# Mutations at the interface of a nanobody designed against ribosomal protein uL18

The starting design is a nanobody (VHH) modelled against uL18, a protein of the large subunit of the bacterial ribosome. All structures and outcomes described here are computed, and none comes from experiment. Residues are numbered sequentially along each chain, not by an antibody convention.

Target sequence: MSKNKTKLSKKIQRLSSSRFRLSVKKSNQHIYAQVIDDKNNVTLVSSSSLKSDLKKGIEQAKLVGVDLAKKAKAKKIDSVYLDRGKLRYIGRLKVLCESARENGLII

Starting nanobody: QVQLQESGGGLVQAGGSLRLSCAASGNIDDIRNMGWYRQAPGKEREFVAAIARGGNTNYADSVKGRFTISRDNAKNTVYLQMNSLKPEDTAVYYCASLFSEYWGQGTQVTVSS

Co-folded model of the target and the binder:
Amino acid sequence: MSKNKTKLSKKIQRLSSSRFRLSVKKSNQHIYAQVIDDKNNVTLVSSSSLKSDLKKGIEQAKLVGVDLAKKAKAKKIDSVYLDRGKLRYIGRLKVLCESARENGLII
Amino acid sequence: QVQLQESGGGLVQAGGSLRLSCAASGNIDDIRNMGWYRQAPGKEREFVAAIARGGNTNYADSVKGRFTISRDNAKNTVYLQMNSLKPEDTAVYYCASLFSEYWGQGTQVTVSS
Repeated sequence: MSKNKTKLSKKIQRLSSSRFRLSVKKSNQHIYAQVIDDKNNVTLVSSSSLKSDLKKGIEQAKLVGVDLAKKAKAKKIDSVYLDRGKLRYIGRLKVLCESARENGLII
Repeated sequence: QVQLQESGGGLVQAGGSLRLSCAASGNIDDIRNMGWYRQAPGKEREFVAAIARGGNTNYADSVKGRFTISRDNAKNTVYLQMNSLKPEDTAVYYCASLFSEYWGQGTQVTVSS
């Protein structure tokens, strides 16, 4: 019970973190990832499956992970922390993160 | 330019341990995230583990709890401690400087049953 976080606790955690935040959102057909600098309220990198010709959700997540790692590399962002929100760490989210890790981003 | 040299591979029985080392030389300022990949015969190269200069780590699910990556920044060396080895861990292990895309020549690890 005491391990559940309030909105204020999450805000404090984000502002005190030494790493930028990887935020992942999903819809039925697409997956979106952002690396966010909460201290300056800016998005540093973003990637999504919106322009993918692939119809499989897992393949979309893999491509987003690769693209995310490439963009992070270009901005010299070595590591991020995952903010999965209410998502379980399975399926498309897991594949995105594994793909990004395989391409050098530390999550 | 960076050169990466792996060492510590060999033949070990299942359940045993090995420690791999990766020494980096040359233009060290180009080295940020470092990692290990492996390639078994007939398979694609797969990710094993990575570590940032600041010490944050990633592991593939298949090695979590058994392998530990670490680094000594003063020696420009990255280590992979491999415990509880299984025959499916048999592969050539490659050290990599992930964002700079430098690769070592590889070191063979063979785990016998």

The nanobody sits across the ends of two target helices and the loops that follow them. In CDR1, Arg32 forms a salt bridge with target Asp78 and a hydrogen bond to the backbone of Lys76, while Asn33 bonds to the target backbone at Asp78 and Gly104. In CDR2, Ala50 rests against target Ile106, and Asn58 bonds to target Arg101 and the backbone of Leu105 and Ile107. In CDR3, Leu98 and Phe99 cover target Gly104, and the binder's Glu101 pairs with target Lys73. Framework residues Tyr37 and Phe47 meet target Glu102, and framework Asp61 pairs with target Lys94 while lying near the like-charged Glu98.

## Phe99Thr

The CDR3 mutation Phe99Thr ranks higher than the starting design. Phenylalanine lies against target Lys73 and Gly104, whereas the small, polar threonine only grazes Lys73. The backbone hydrogen bond to Lys73 passes from binder position 99 to Leu98, and binder Arg32 loses its bond to target Lys76. These contacts do not explain the gain, although removing a bulky ring may let the loop settle more easily. Phe99Thr is carried forward.

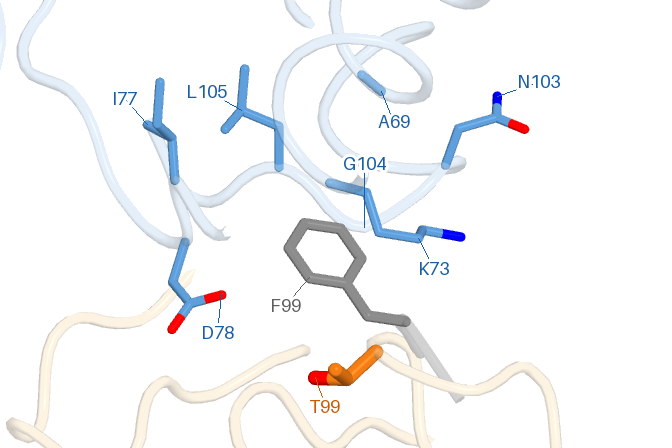
Phe99Thr beside target Lys73 and Gly104, with the old side chain in gray, the new one in orange and target residues in blue. Throughout, dashed lines are the polar contacts of just the one model drawn; only those that persist from model to model count as bonds in the text.

## Arg32Tyr

With Arg32Tyr in CDR1, the nanobody is predicted to bind far worse than the best design so far. Arginine lies along target Lys76 and Asp78 and complements the aspartate's negative charge. Tyrosine cannot form that salt bridge, which probably contributes to the loss, but the variant cannot be placed reliably on the target.

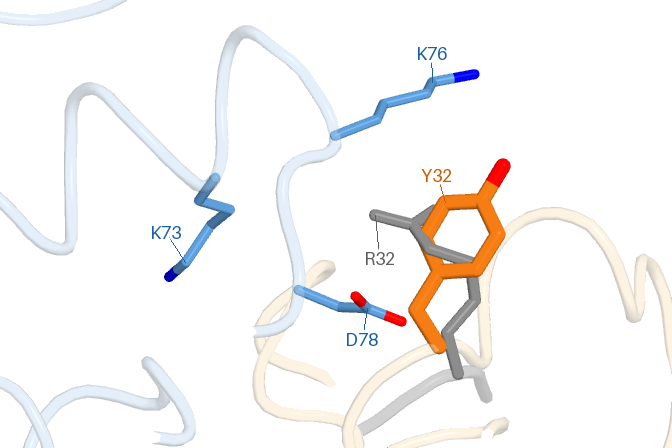
Arg32Tyr with target Lys73, Lys76 and Asp78.

## Asp30Tyr

Asp30Tyr, also in CDR1, leaves the ranking essentially unchanged. Neither side chain makes a lasting contact with the target, so exchanging a charge for an aromatic ring appears to matter little in this pose. Asp30 is retained.

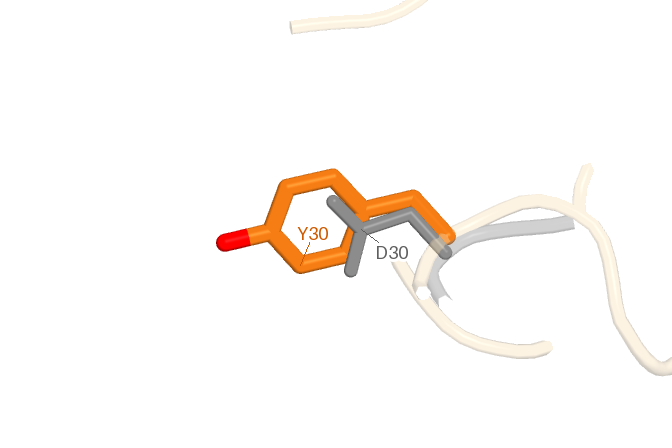
Asp30Tyr, with no target residue near enough to be drawn.

## Asn58Val

The CDR2 variant Asn58Val ranks far lower. Asparagine fits against target Arg101 and Ile106 and hydrogen-bonds to Arg101 and the backbone of Leu105 and Ile107. The variant has no dependable binding mode, plausibly because the valine side chain can neither donate nor accept hydrogen bonds.

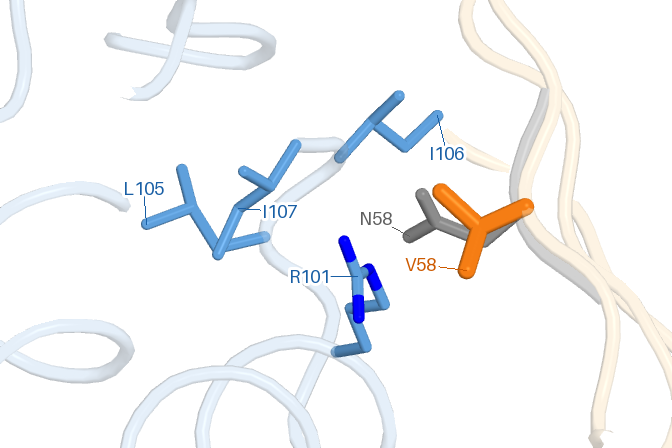
Asn58Val, superimposed on the earlier design's pose, with target Arg101, Leu105, Ile106 and Ile107.

## Ile51Val

Ile51Val in CDR2 ranks about level with the best design so far. Both isoleucine and valine make only marginal contact with target Ile106, so shortening the side chain by one carbon changes little at the interface. The mutation is not adopted.

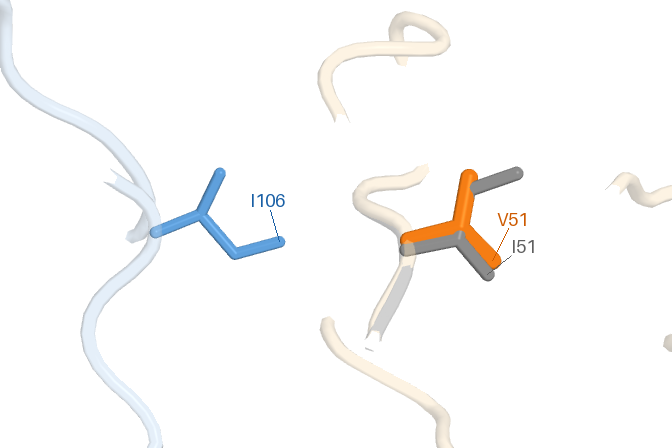
Ile51Val beside target Ile106.

## Arg32Lys/Thr57Lys

Predicted binding is far worse for Arg32Lys/Thr57Lys, which alters CDR1 and CDR2. Lys32 keeps the positive charge but scarcely reaches target Asp78, losing the salt bridge and the packing against Lys76. Binder position 57 remains peripheral, brushing target Ile106. The reach and shape of arginine may therefore matter as well as its charge, although Thr57Lys could share responsibility.

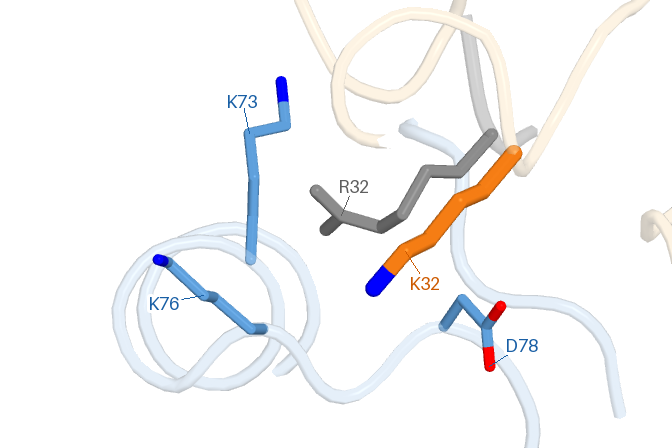
Arg32Lys with target Lys73, Lys76 and Asp78.

## Leu98Gly

Leu98Gly in CDR3 lowers the ranking sharply. Leucine covers target Gly104 while its backbone bonds to Lys73, and with glycine the position of the nanobody becomes uncertain. Removing the side chain probably both empties this contact and makes the loop more flexible.

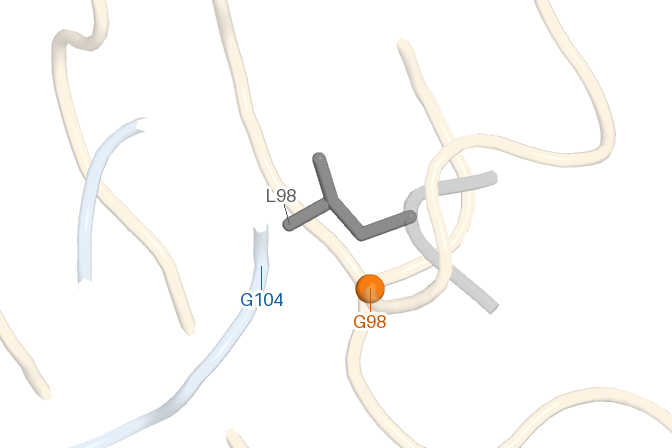
Leu98Gly beside target Gly104.

## Asn58Glu

The Asn58Glu variant is predicted to bind far worse. Glutamate might seem a natural partner for target Arg101, yet no reliable complex emerges. It is longer than asparagine and lacks the amide's hydrogen-bond donor, so it is probably a poor match for the target backbone at Leu105 and Ile107.

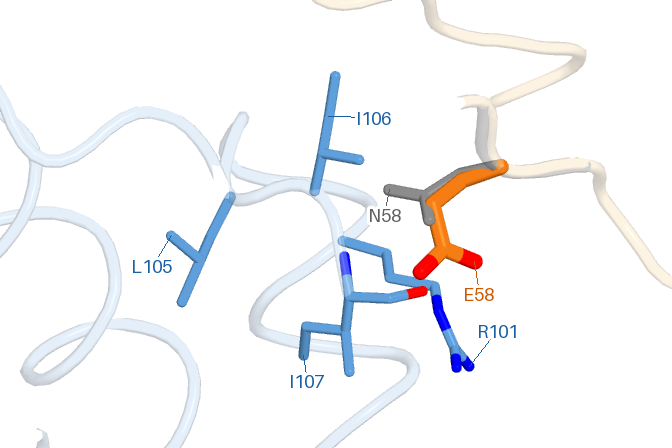
Asn58Glu, superimposed on the earlier design's pose, with target Arg101 and Leu105 to Ile107.

## Arg32Tyr/Asn58His

Together, Arg32Tyr/Asn58His rank far lower than the best design so far. The mutations replace the partner of target Asp78 and the amide that bonds near the target's C-terminus, and the variant has no well-defined pose. Since Arg32Tyr alone causes a large drop, little can be concluded about histidine at position 58.

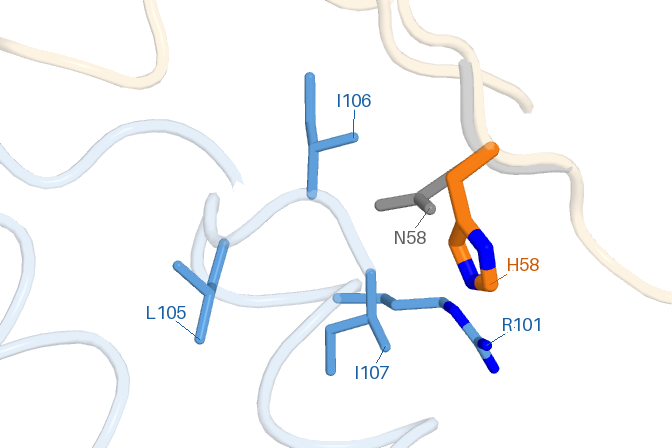
Asn58His, overlaid on the earlier design's pose, with target Arg101 and Leu105 to Ile107.

## Ile51Leu/Leu98Arg

Ile51Leu/Leu98Arg, in CDR2 and CDR3, ranks far lower. Its contacts cannot be assigned with confidence. Because binder position 51 is peripheral and tolerates valine, the likelier cause is a charged arginine where leucine covers target Gly104, close to the positive Lys73. Neither mutation is tested alone, however.

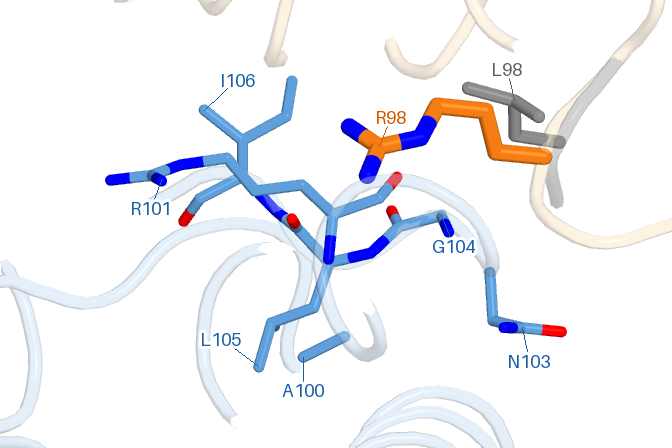
Leu98Arg, overlaid on the earlier design's pose, with target Asn103, Gly104 and Leu105.

## Asn33Trp

Introducing Asn33Trp into CDR1 makes predicted binding far worse. Asparagine links the target's loops through backbone hydrogen bonds at Asp78 and Gly104, and also touches Ile106. Tryptophan yields no trustworthy pose, presumably because its large ring cannot reproduce the bonding of a compact amide.

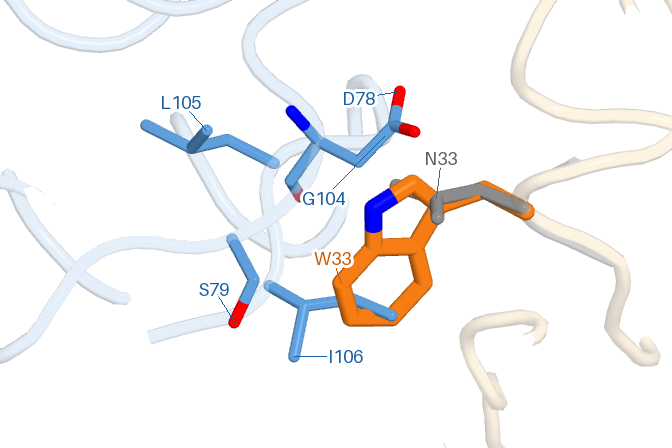
Asn33Trp, superimposed on the earlier design's pose, with target Asp78, Gly104 and Ile106.

## Leu98Tyr

The CDR3 variant Leu98Tyr is predicted to bind better. Tyrosine keeps leucine's backbone bond to target Lys73 and its contact with Gly104, adds packing against Lys73, Asp78 and Leu105, and hydrogen-bonds to the backbone of Ile77. A ring tipped with a hydroxyl appears well suited to a site offering both packing surface and exposed backbone.

Elsewhere, binder Arg32 regains its bond to target Lys76, and binder Tyr37 and Thr99 settle against target Glu102 and Ala69, respectively. Binder Asn33 loses its packing with target Ile106, and binder Asp61 its salt bridge with target Lys94. The best design so far becomes Leu98Tyr/Phe99Thr.

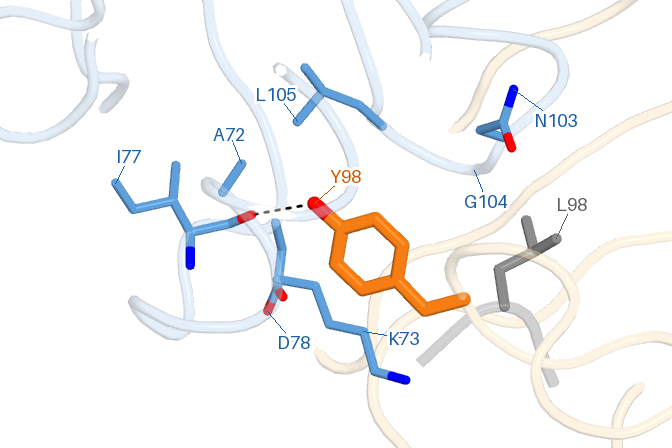
Leu98Tyr among target Lys73, Ile77, Asp78, Gly104 and Leu105.

## Ile28Pro/Ser100Asn

Ile28Pro/Ser100Asn, in CDR1 and CDR3, ranks higher. Binder position 28 has no persistent target contact before or after, whereas Asn100 makes a hydrogen bond to the backbone of target Glu102 that serine does not. Binder Asp30 now pairs with target Lys73 and binder Asn56 leans on target Arg19, although Tyr98 loses its backbone bond to that lysine. The new bond from Asn100 may explain the gain, but proline could also help by stiffening CDR1. Both mutations are carried forward.

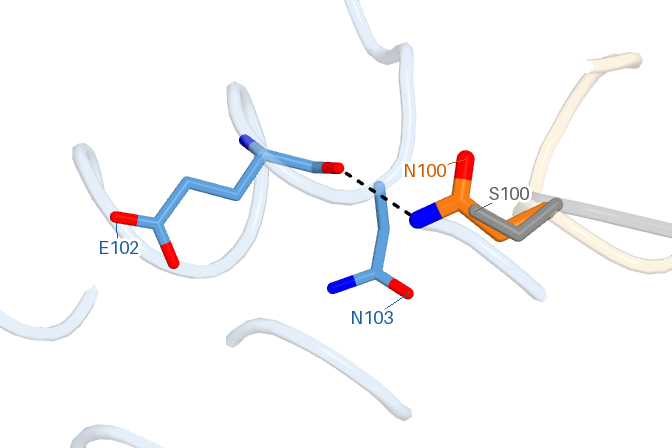
Ser100Asn with target Glu102 and Asn103.

## Thr99Trp

With Thr99Trp, the nanobody ranks far lower than the best design so far. By this stage threonine nestles against target Ala69, Lys70 and Lys73, and its backbone bonds to that of Asn103. Tryptophan instead contacts target Ala72, Lys73 and Gly104. Binder Asn33 recovers its contact with target Ile106, but binder Asp30 loses its salt bridge and Tyr98 its bond to target Ile77. Taken with Phe99Thr, this suggests that a large ring here hinders the seating of CDR3.

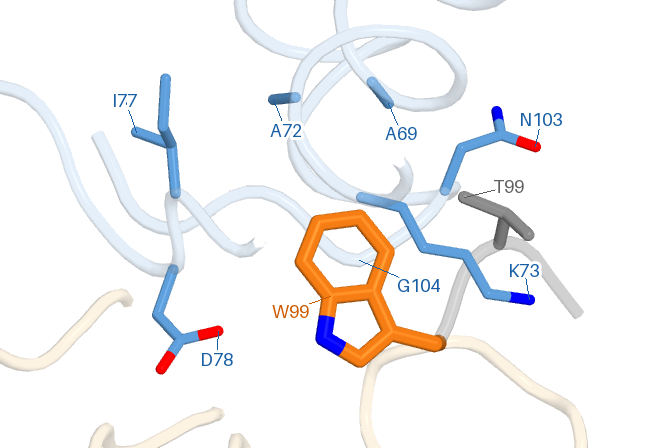
Thr99Trp among target Ala69, Ala72, Lys73, Asn103 and Gly104.

## Tyr98Val/Thr99Gln

The adjacent mutations Tyr98Val/Thr99Gln are predicted to worsen binding. Val98 makes no sustained target contact, and Gln99 retains only the packing against target Lys73. Binder Asn33 and Asn58 gain contacts near the target's C-terminus, while binder Asp30, Arg32 and Tyr37 lose interactions. Valine is probably too short to stand in for tyrosine, though glutamine may also contribute.

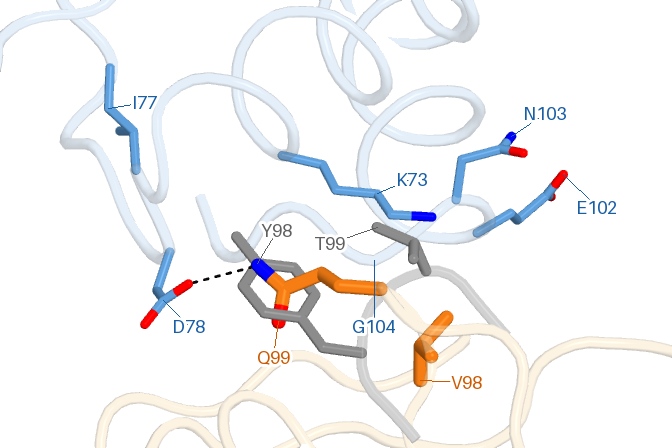
Tyr98Val/Thr99Gln, with the old binder superimposed on the new pose, near target Lys73, Ile77, Asn103 and Gly104.

## Asn33Lys

A steep fall in ranking follows Asn33Lys. Lysine could in principle pair with target Asp78, but the variant finds no convincing placement. As with tryptophan, the likely problem is the loss of an amide that bonds to the target backbone at both Asp78 and Gly104.

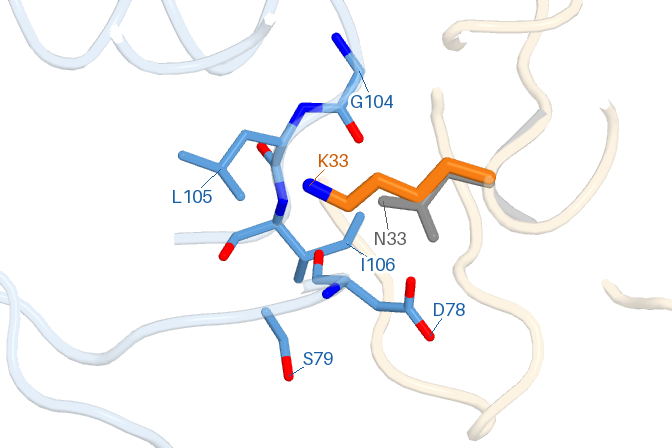
Asn33Lys, overlaid on the earlier design's pose, with target Asp78, Ser79 and Gly104.

## Tyr98Leu

The reversion Tyr98Leu ranks lower. Leucine only skims target Lys73, giving up tyrosine's packing with Gly104 and Leu105 and its bond to Ile77. Binder Asn33 and Ala50 gain contact with target Ile106, and binder Asn58 bonds to target Arg101, but the binder's Asp30 salt bridge, Arg32 hydrogen bond and Tyr37 packing disappear. Tyrosine thus seems to support contacts beyond its own.

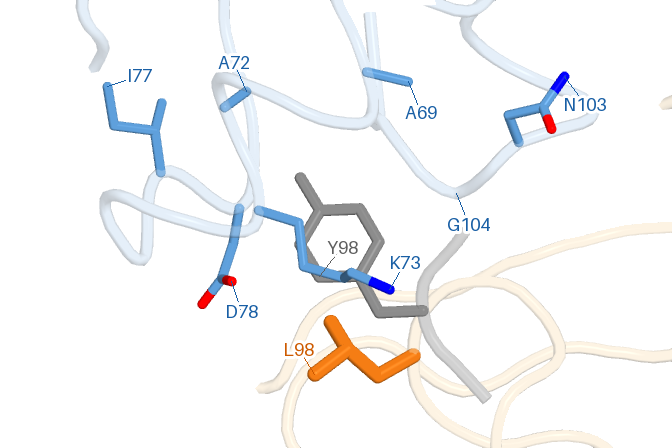
Tyr98Leu among target Lys73, Ile77, Asp78 and Gly104.

## Arg32Phe/Thr99Ser

Arg32Phe/Thr99Ser is predicted to bind worse than the best design so far. Phe32 lies against target Lys73 and Lys76 but forms neither the salt bridge to Asp78 nor the bond to the Lys76 backbone. Ser99 keeps the backbone bond to target Asn103 and the contact with Lys70, but no longer packs against Ala69 or Lys73, perhaps for want of threonine's methyl group. Either mutation could account for the decline.

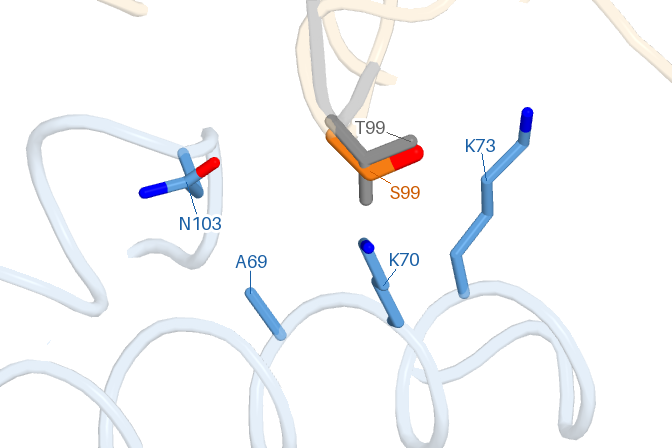
Thr99Ser with target Ala69, Lys70, Lys73 and Asn103.

## Arg32Gly/Asn100Glu

The variant Arg32Gly/Asn100Glu ranks far lower. Its pose is too uncertain to interpret. Glycine removes the side chain that pairs with target Asp78, while glutamate may bring a negative charge close to target Glu102, and the two effects cannot be separated.

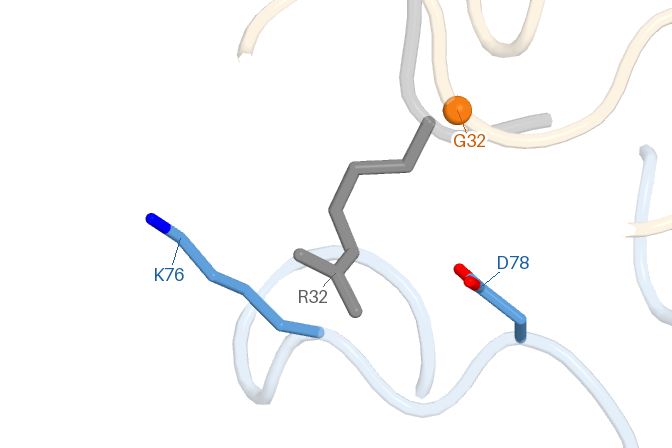
Arg32Gly with target Lys76 and Asp78.

## Ile28Pro/Leu98Tyr/Phe99Thr/Ser100Asn

The best design overall carries Ile28Pro/Leu98Tyr/Phe99Thr/Ser100Asn. It ranks far higher than the starting design, and its interface is predicted with confidence.

Final nanobody: QVQLQESGGGLVQAGGSLRLSCAASGNPDDIRNMGWYRQAPGKEREFVAAIARGGNTNYADSVKGRFTISRDNAKNTVYLQMNSLKPEDTAVYYCASYTNEYWGQGTQVTVSS

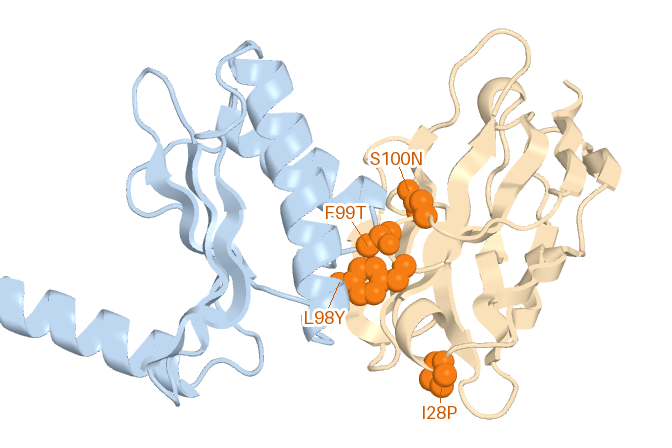
The whole final complex, with the target in pale blue, the binder in pale orange and side chains that differ from the start as orange spheres.

## What uL18 asks of a binder

The predictions favor a binder that hydrogen-bonds to the target's exposed backbone at Lys76 to Asp78 and Glu102 to Ile107. On the nanobody, this means keeping the short amides of Asn33 and Asn58, along with Arg32, which also pairs with target Asp78.

In CDR3, they favor tyrosine at position 98, packing between the target loops and bonding to Ile77, and a compact threonine at 99 against the helix bearing target Ala69 and Lys73. Binder Asn100 adds a hydrogen bond, though its benefit is seen only together with Pro28. Around this core, binder Asp30 and Glu101 pair with target Lys73, binder Tyr37 and Phe47 hold target Glu102, and binder Asn56 bonds to target Arg19 and Ser79. The peripheral mutations Asp30Tyr and Ile51Val make little difference, although the former precedes the Asp30 salt bridge.

The predictions disfavor replacing Arg32, placing large aromatic rings at position 99, and shrinking the side chain at 98. They also argue against exchanging Asn33 or Asn58 for hydrophobic or charged residues, even when an opposite charge lies nearby on the target.